Mutating a minibinder against a RusA-like endonuclease

The target was a bacterial endonuclease resembling the Holliday junction resolvase RusA.

Target sequence: MNEVQFVVPGQPVAKGRPKATKKGKLITLYTPEKTANYENLVAYAANVAMAGKTLMLGPIYLELDIRLQIPASWSQKKRQSATQGLIAATKKPDFSNILKAVEDGMNGVVYHDDSQIVEASQRKRYAETPGVVVIVRELDLESA

Starting sequence of the 64-residue binder: SMEERIEAIREFAEEMKARGMTGPNYALLLQGYFQLQTLSPEQKERLLGSAEFFVEYLKEQMAQ

Every structure and binding outcome described here was computed rather than measured.

Mutant S50T came first; predicted target binding was preserved. In the binder's third helix, S50 had packed against target Y44 and N47, hydrogen-bonding to the backbone of the former and also to the latter. Threonine, which adds a methyl group, kept the bond to N47 and packed against target A43 and Y44, but lost the backbone bond. Elsewhere, binder L28 left target A45, and binder Y57 left target N37. The starting sequence remained the working design, the best so far and the basis for the next mutant.

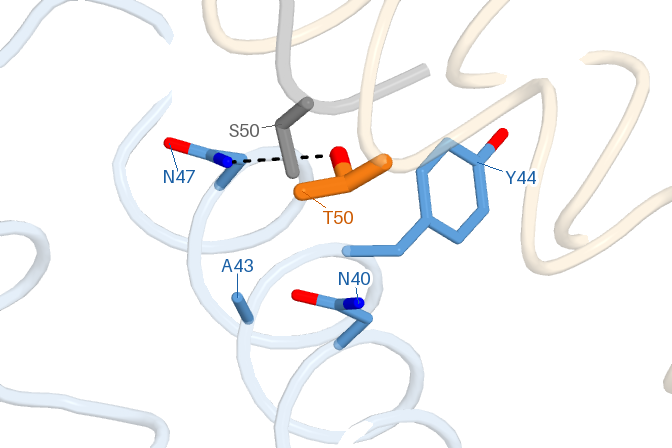
S50T near target N40, A43, Y44 and N47, with the old side chain in gray, the new one in orange and target residues in blue. In every panel, a dashed line is a polar contact in that particular model; the text goes by what most predictions agree on, which may be fewer bonds.

What F54Y produced was unaltered predicted binding. One turn further along the third helix, phenylalanine and tyrosine both packed against target L41 and Y44. The shared aromatic ring probably did the work, with the added hydroxyl merely tolerated. The mutation was not kept.

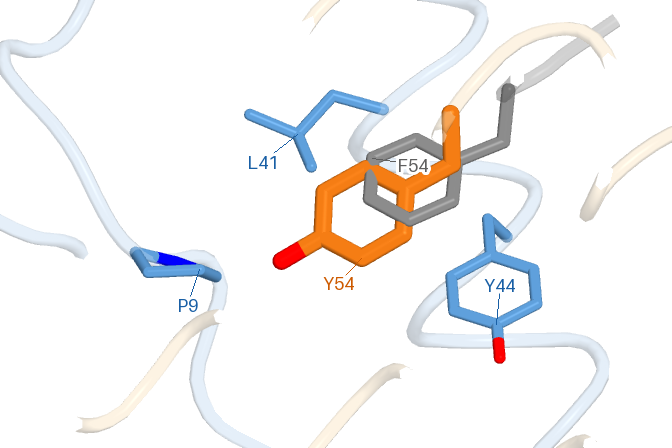
F54Y beside target P9, L41 and Y44.

Grafting Q35K onto the working design improved its modelled grip on the target. Q35, in the second helix, had packed against target V48 and A51 and hydrogen-bonded to the V48 backbone. Lysine retained only the A51 packing, and binder Q31 also lost touch with V48. Lysine's hydrocarbon stem can lie against a small nonpolar residue, but these contacts did not explain the gain. Q35K was carried forward.

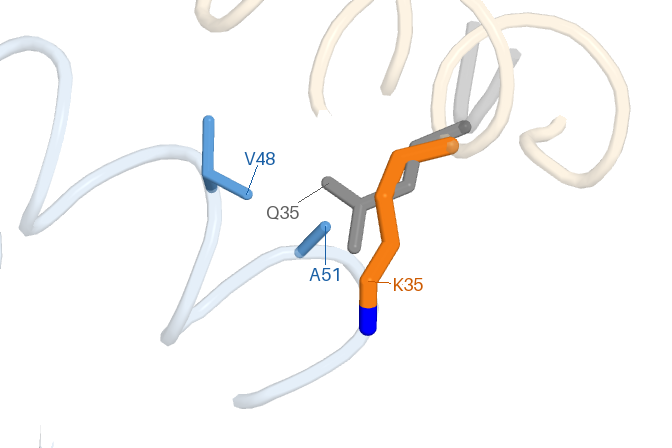
Q35K beside target V48 and A51.

If tested, Y33K/L39G/F54I would be expected to come out far behind the working design. No reliable bound arrangement emerged for it. Previously, Y33 in the second helix had grazed target Y44, L39 in the following loop had packed against target A51, and F54 had covered target L41 and Y44. The mutant gave up two aromatic rings and replaced a leucine with flexible glycine. Any of these changes could have been responsible, and all were discarded.

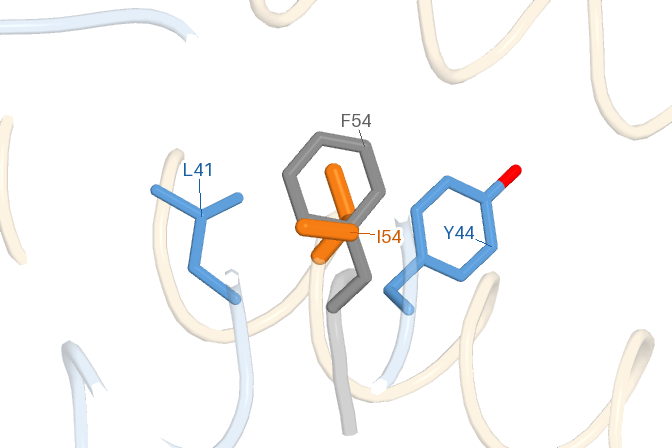
The F54I mutation with target L41 and Y44.

The S50T/F53W/F54Y mutant was predicted to bind more strongly than the working design. F53, in the third helix, had only brushed target N40, whereas the larger tryptophan packed across target N37, N40 and L41. Y54 preserved the packing on target L41 and Y44. T50 rested on Y44 without serine's hydrogen bonds, and binder G32 lost its backbone bond to Y44. Since S50T and F54Y had each been neutral earlier, tryptophan's broader coverage was a plausible explanation, although F53W was not isolated. All three mutations entered the working design.

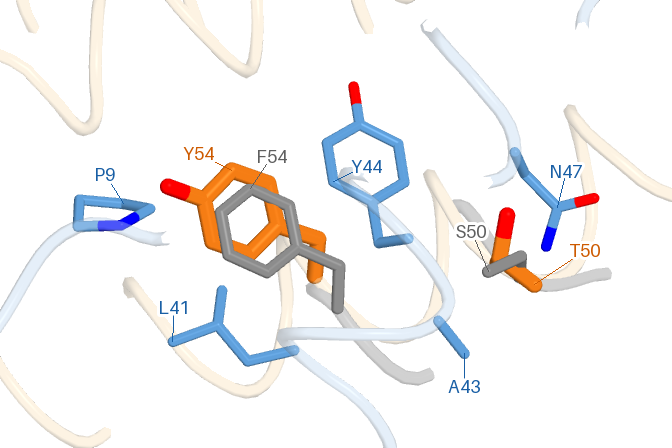
S50T and F54Y with target P9, L41, A43, Y44 and N47.

Mutant A27Q followed; computed target binding was preserved. Neither alanine nor the longer, polar glutamine made a lasting target contact from this position in the second helix, so the new amide apparently had no partner across the interface. Alanine was retained.

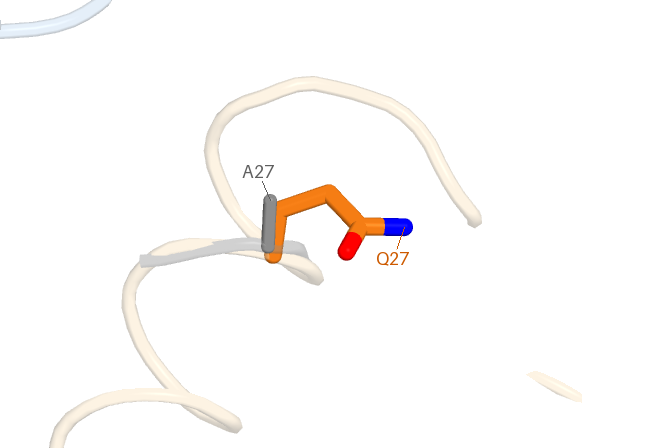
A27Q, with no target residue near enough to be shown.

What K35E produced in the model was unaltered binding. Glutamate packed against target A51 just as lysine had, while binder Y57 lost its contact with target N37. Because reversing the charge made no clear difference, the earlier gain from Q35K was unlikely to have depended on a positive charge. K35 stayed.

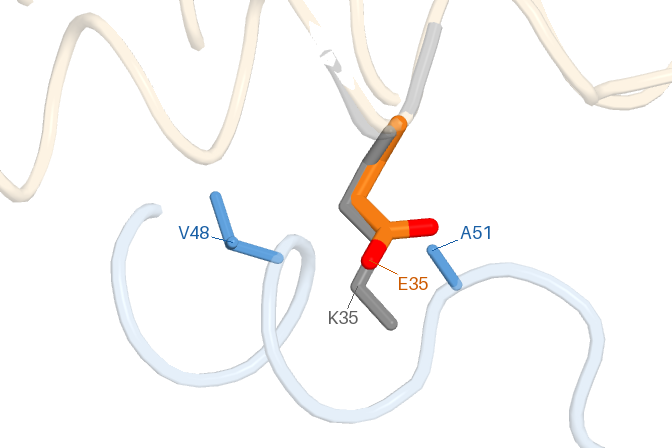
K35E beside target V48 and A51.

Grafting G32L/W53T/Y54F onto the working design greatly loosened its predicted grip. The complex could no longer be modelled with confidence. G32, in the second helix, had lain just within reach of target Y44 and V48, where a leucine might have been crowded. W53T removed the ring spanning target N37, N40 and L41, and Y54F restored the original phenylalanine against target L41 and Y44. Crowding and lost packing were both possible causes, and the mutant was set aside.

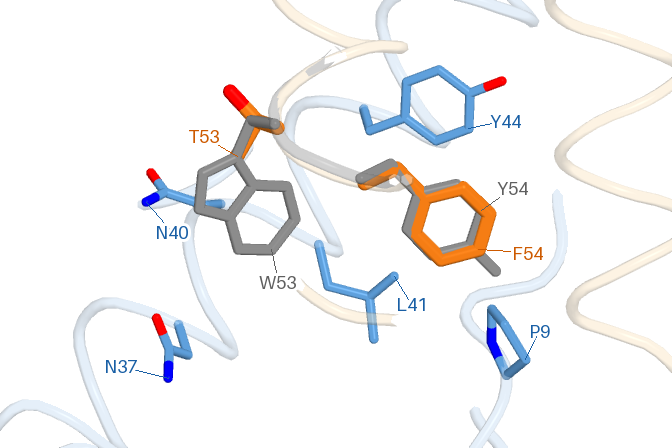
W53T and Y54F laid onto the earlier design's pose, with target P9, N37, N40, L41 and Y44.

In a test, Y57T would be expected to fall far behind the working design. The tyrosine, late in the third helix, had packed against target N37, while the short threonine made no persistent target contact. Yet that same contact had disappeared in S50T and K35E without a penalty, so its loss was an incomplete explanation. The ring may also have supported neighboring binder residues, and β-branched threonine is less favorable in a helix. Y57 was retained.

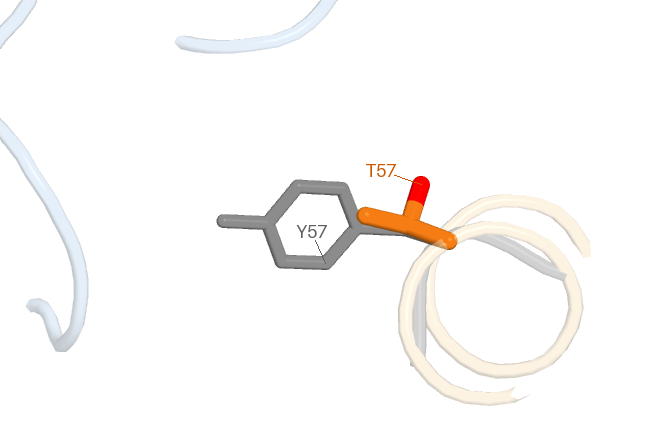
Y57T, with the old binder laid onto the new pose and no target residue close enough to draw.

The L29M/L47W/Y57E mutant was predicted to bind much more weakly than the working design. M29, in the second helix, kept the backbone hydrogen bond to target Y44. W47, in the third, packed against target Y44, N47 and V48 as leucine had, but E57 scarcely reached target N37. Binder L28 and Q31 gained contact with target V48, while binder K35 and L39 left target A51, and the binder's own A51 left target Y44. The bulky tryptophan may have pushed these surfaces apart, but the loss of Y57 could also have accounted for the decline. None of the mutations was kept.

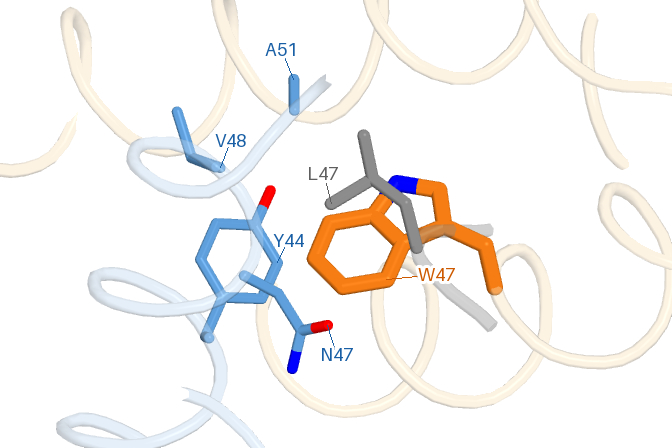
The L47W mutation among target Y44, N47, V48 and A51.

Mutant F12L came next; predicted target binding was enhanced. Position 12 lay in the first helix and had no sustained target contact with either side chain, so the contacts offered no explanation. The smaller, helix-favoring leucine may have altered how the binder's own helices fitted together. F12L joined the working design.

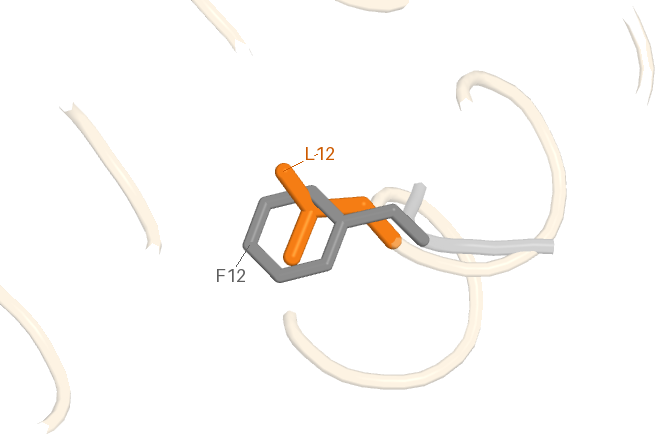
F12L, with no target residue within drawing range.

What W53T produced on its own was far weaker predicted binding. Threonine packed only against target N40, giving up tryptophan's contacts with N37 and L41. New hydrogen bonds, from the binder's L29 backbone to target Y44 and from binder T50 to target N47, did not compensate. This suggested that broad coverage at position 53 mattered, and that its removal might have sufficed to damage G32L/W53T/Y54F. Tryptophan stayed.

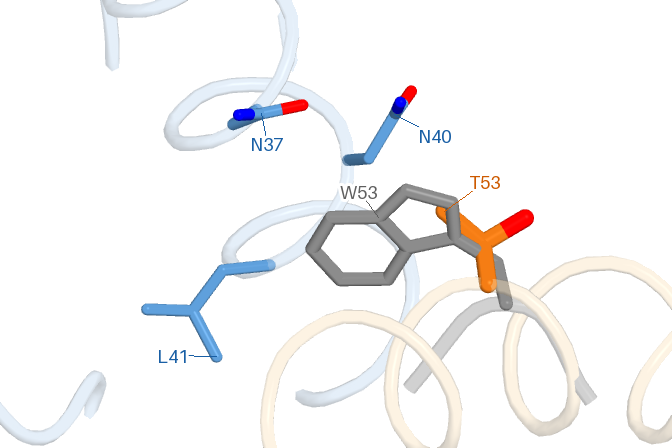
W53T beside target N37, N40 and L41.

Grafting A8R onto the working design left its computed grip unchanged. At this first-helix position, neither alanine nor arginine engaged the target consistently. Both suit a helix, and the long, charged side chain presumably found room in the solvent. The mutation was not adopted.

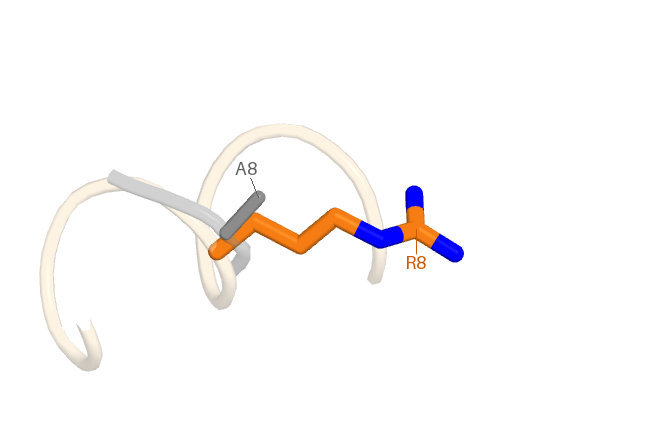
A8R, with no target residue close enough to appear.

If tested, N25V/L39N/A51V would be expected to trail the working design by a wide margin. V25, in the second helix, lost asparagine's packing on target P9. Polar N39 only skimmed target A51 and G52, and V51, in the third helix, barely reached target Y44, against which alanine had packed. The binder shifted on the target: its P24 met target P9 and G10, and its L28 met target L41, but its L47 left target N47 and its W53 left target N37 and L41. The shift appeared to cost valuable packing, though it could not be assigned to one mutation. The mutant was dropped.

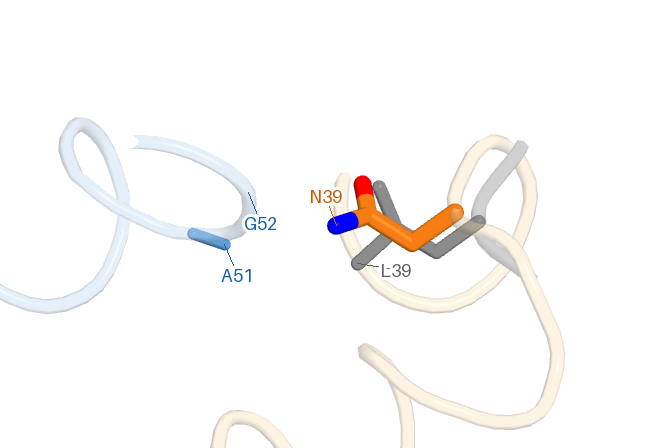
L39N near target A51 and G52, with the old binder laid onto the new pose.

The W53N mutant was predicted to bind far more weakly than the working design. Like threonine, asparagine reached target N40 but neither N37 nor L41. Hydrogen bonds appeared from the binder's L29 backbone to target Y44, and from its R46 backbone and T50 to target N47. Although two of tryptophan's partners were polar asparagines, a small polar side chain was a poor substitute, probably because they offered a surface to pack on. The working design was unchanged.

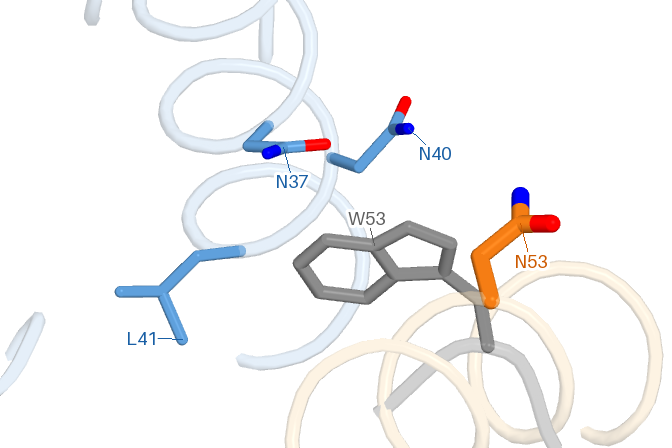
W53N beside target N37, N40 and L41.

Mutant W53H followed; modelled target binding was greatly diminished. Histidine also packed against target N40 alone, and binder L29 and T50 again gained hydrogen bonds to target Y44 and N47, respectively. A small, polar aromatic ring thus seemed insufficient. Like the original phenylalanine, it failed to span the patch covered by tryptophan's fused rings, and W53 was kept.

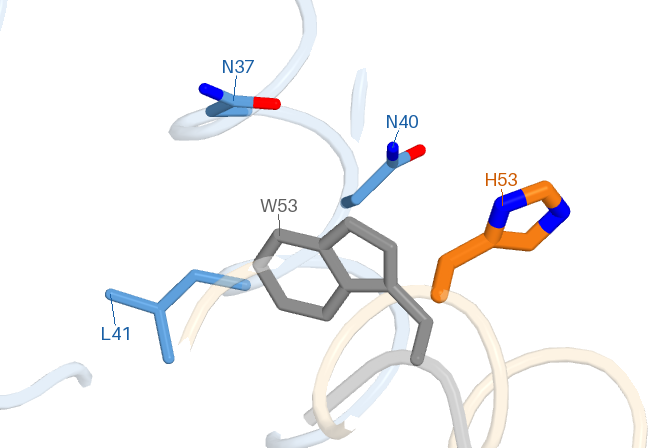
W53H beside target N37, N40 and L41.

What P24V/L28T/L47F produced was much weaker predicted binding, with no dependable placement on the target. P24, early in the second helix, had lightly touched target P9 and T129. L28 had packed against target P9, Y44 and A45, with a backbone hydrogen bond to Y44, and L47 had packed against target Y44, N47 and V48. Shortening one leucine and enlarging the other may have spoiled the fit around Y44, while replacing proline may have altered the start of the helix. These effects could not be separated, and all three mutations were rejected.

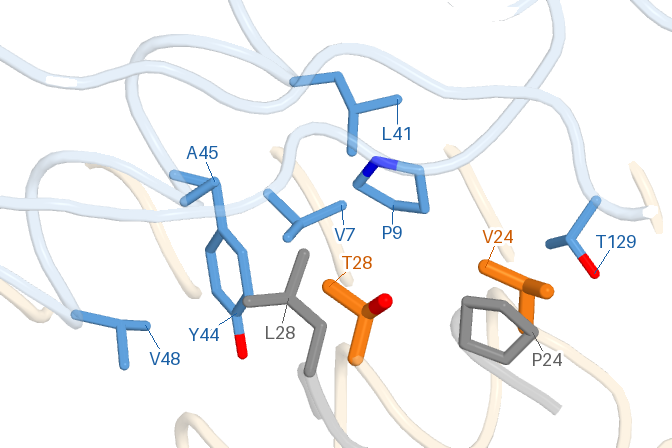
L28T and P24V with target V7, P9, L41, Y44, A45, V48 and T129.

Grafting L39F onto the working design sharply loosened its predicted grip. Phenylalanine still packed against target A51, and the binder's L29 gained a backbone hydrogen bond to target Y44, so the contacts did not account for the loss. The rigid ring may have fitted the binder's loop less well than leucine. L39 was retained.

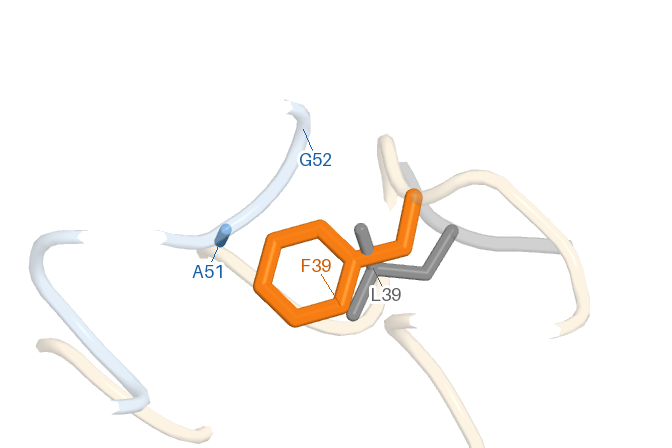
L39F beside target A51 and G52.

The best design overall was F12L/Q35K/S50T/F53W/F54Y. It was predicted to bind far better than the starting sequence, and its interface was modelled with confidence.

Final sequence: SMEERIEAIRELAEEMKARGMTGPNYALLLQGYFKLQTLSPEQKERLLGTAEWYVEYLKEQMAQ

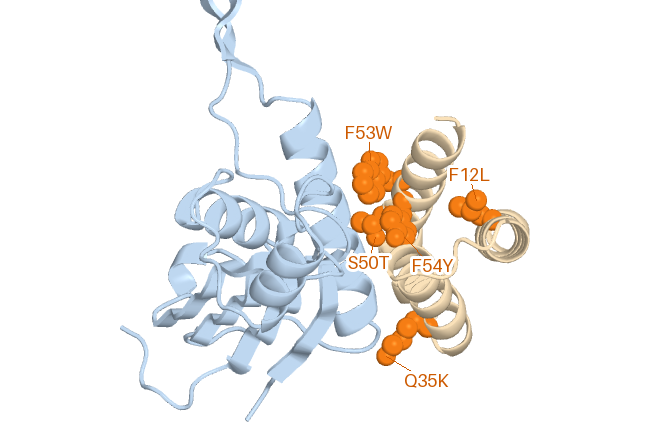
The final complex, with the target in pale blue, the binder in pale orange and side chains that differ from the start as orange spheres.

The predictions favored a binder that covered the target's helical face from N37 to A51, chiefly through packing. Target Y44 was the center, surrounded by binder L28, L47, T50, A51 and Y54. The two leucines extended this nonpolar cover to target P9, A45 and V48, while binder N25 rested on target P9 and binder R46 hydrogen-bonded to the backbone of target G108. The clearest preference was for tryptophan at binder position 53, across target N37, N40 and L41. Position 54 accepted phenylalanine or tyrosine, and position 50 serine or threonine. Beside target A51, the models favored leucine at binder position 39 and lysine or glutamate at 35. They also favored L12 and Y57, although neither was a steady contact in the final interface.

The changes to avoid, according to the predictions, were smaller polar residues at binder position 53, threonine at 57 and phenylalanine at 39. Bulkier residues at 32, 47 and 51, and a shorter one at 28, were suspect but appeared only in combinations. Additional hydrogen bonds repeatedly failed to make up for lost packing.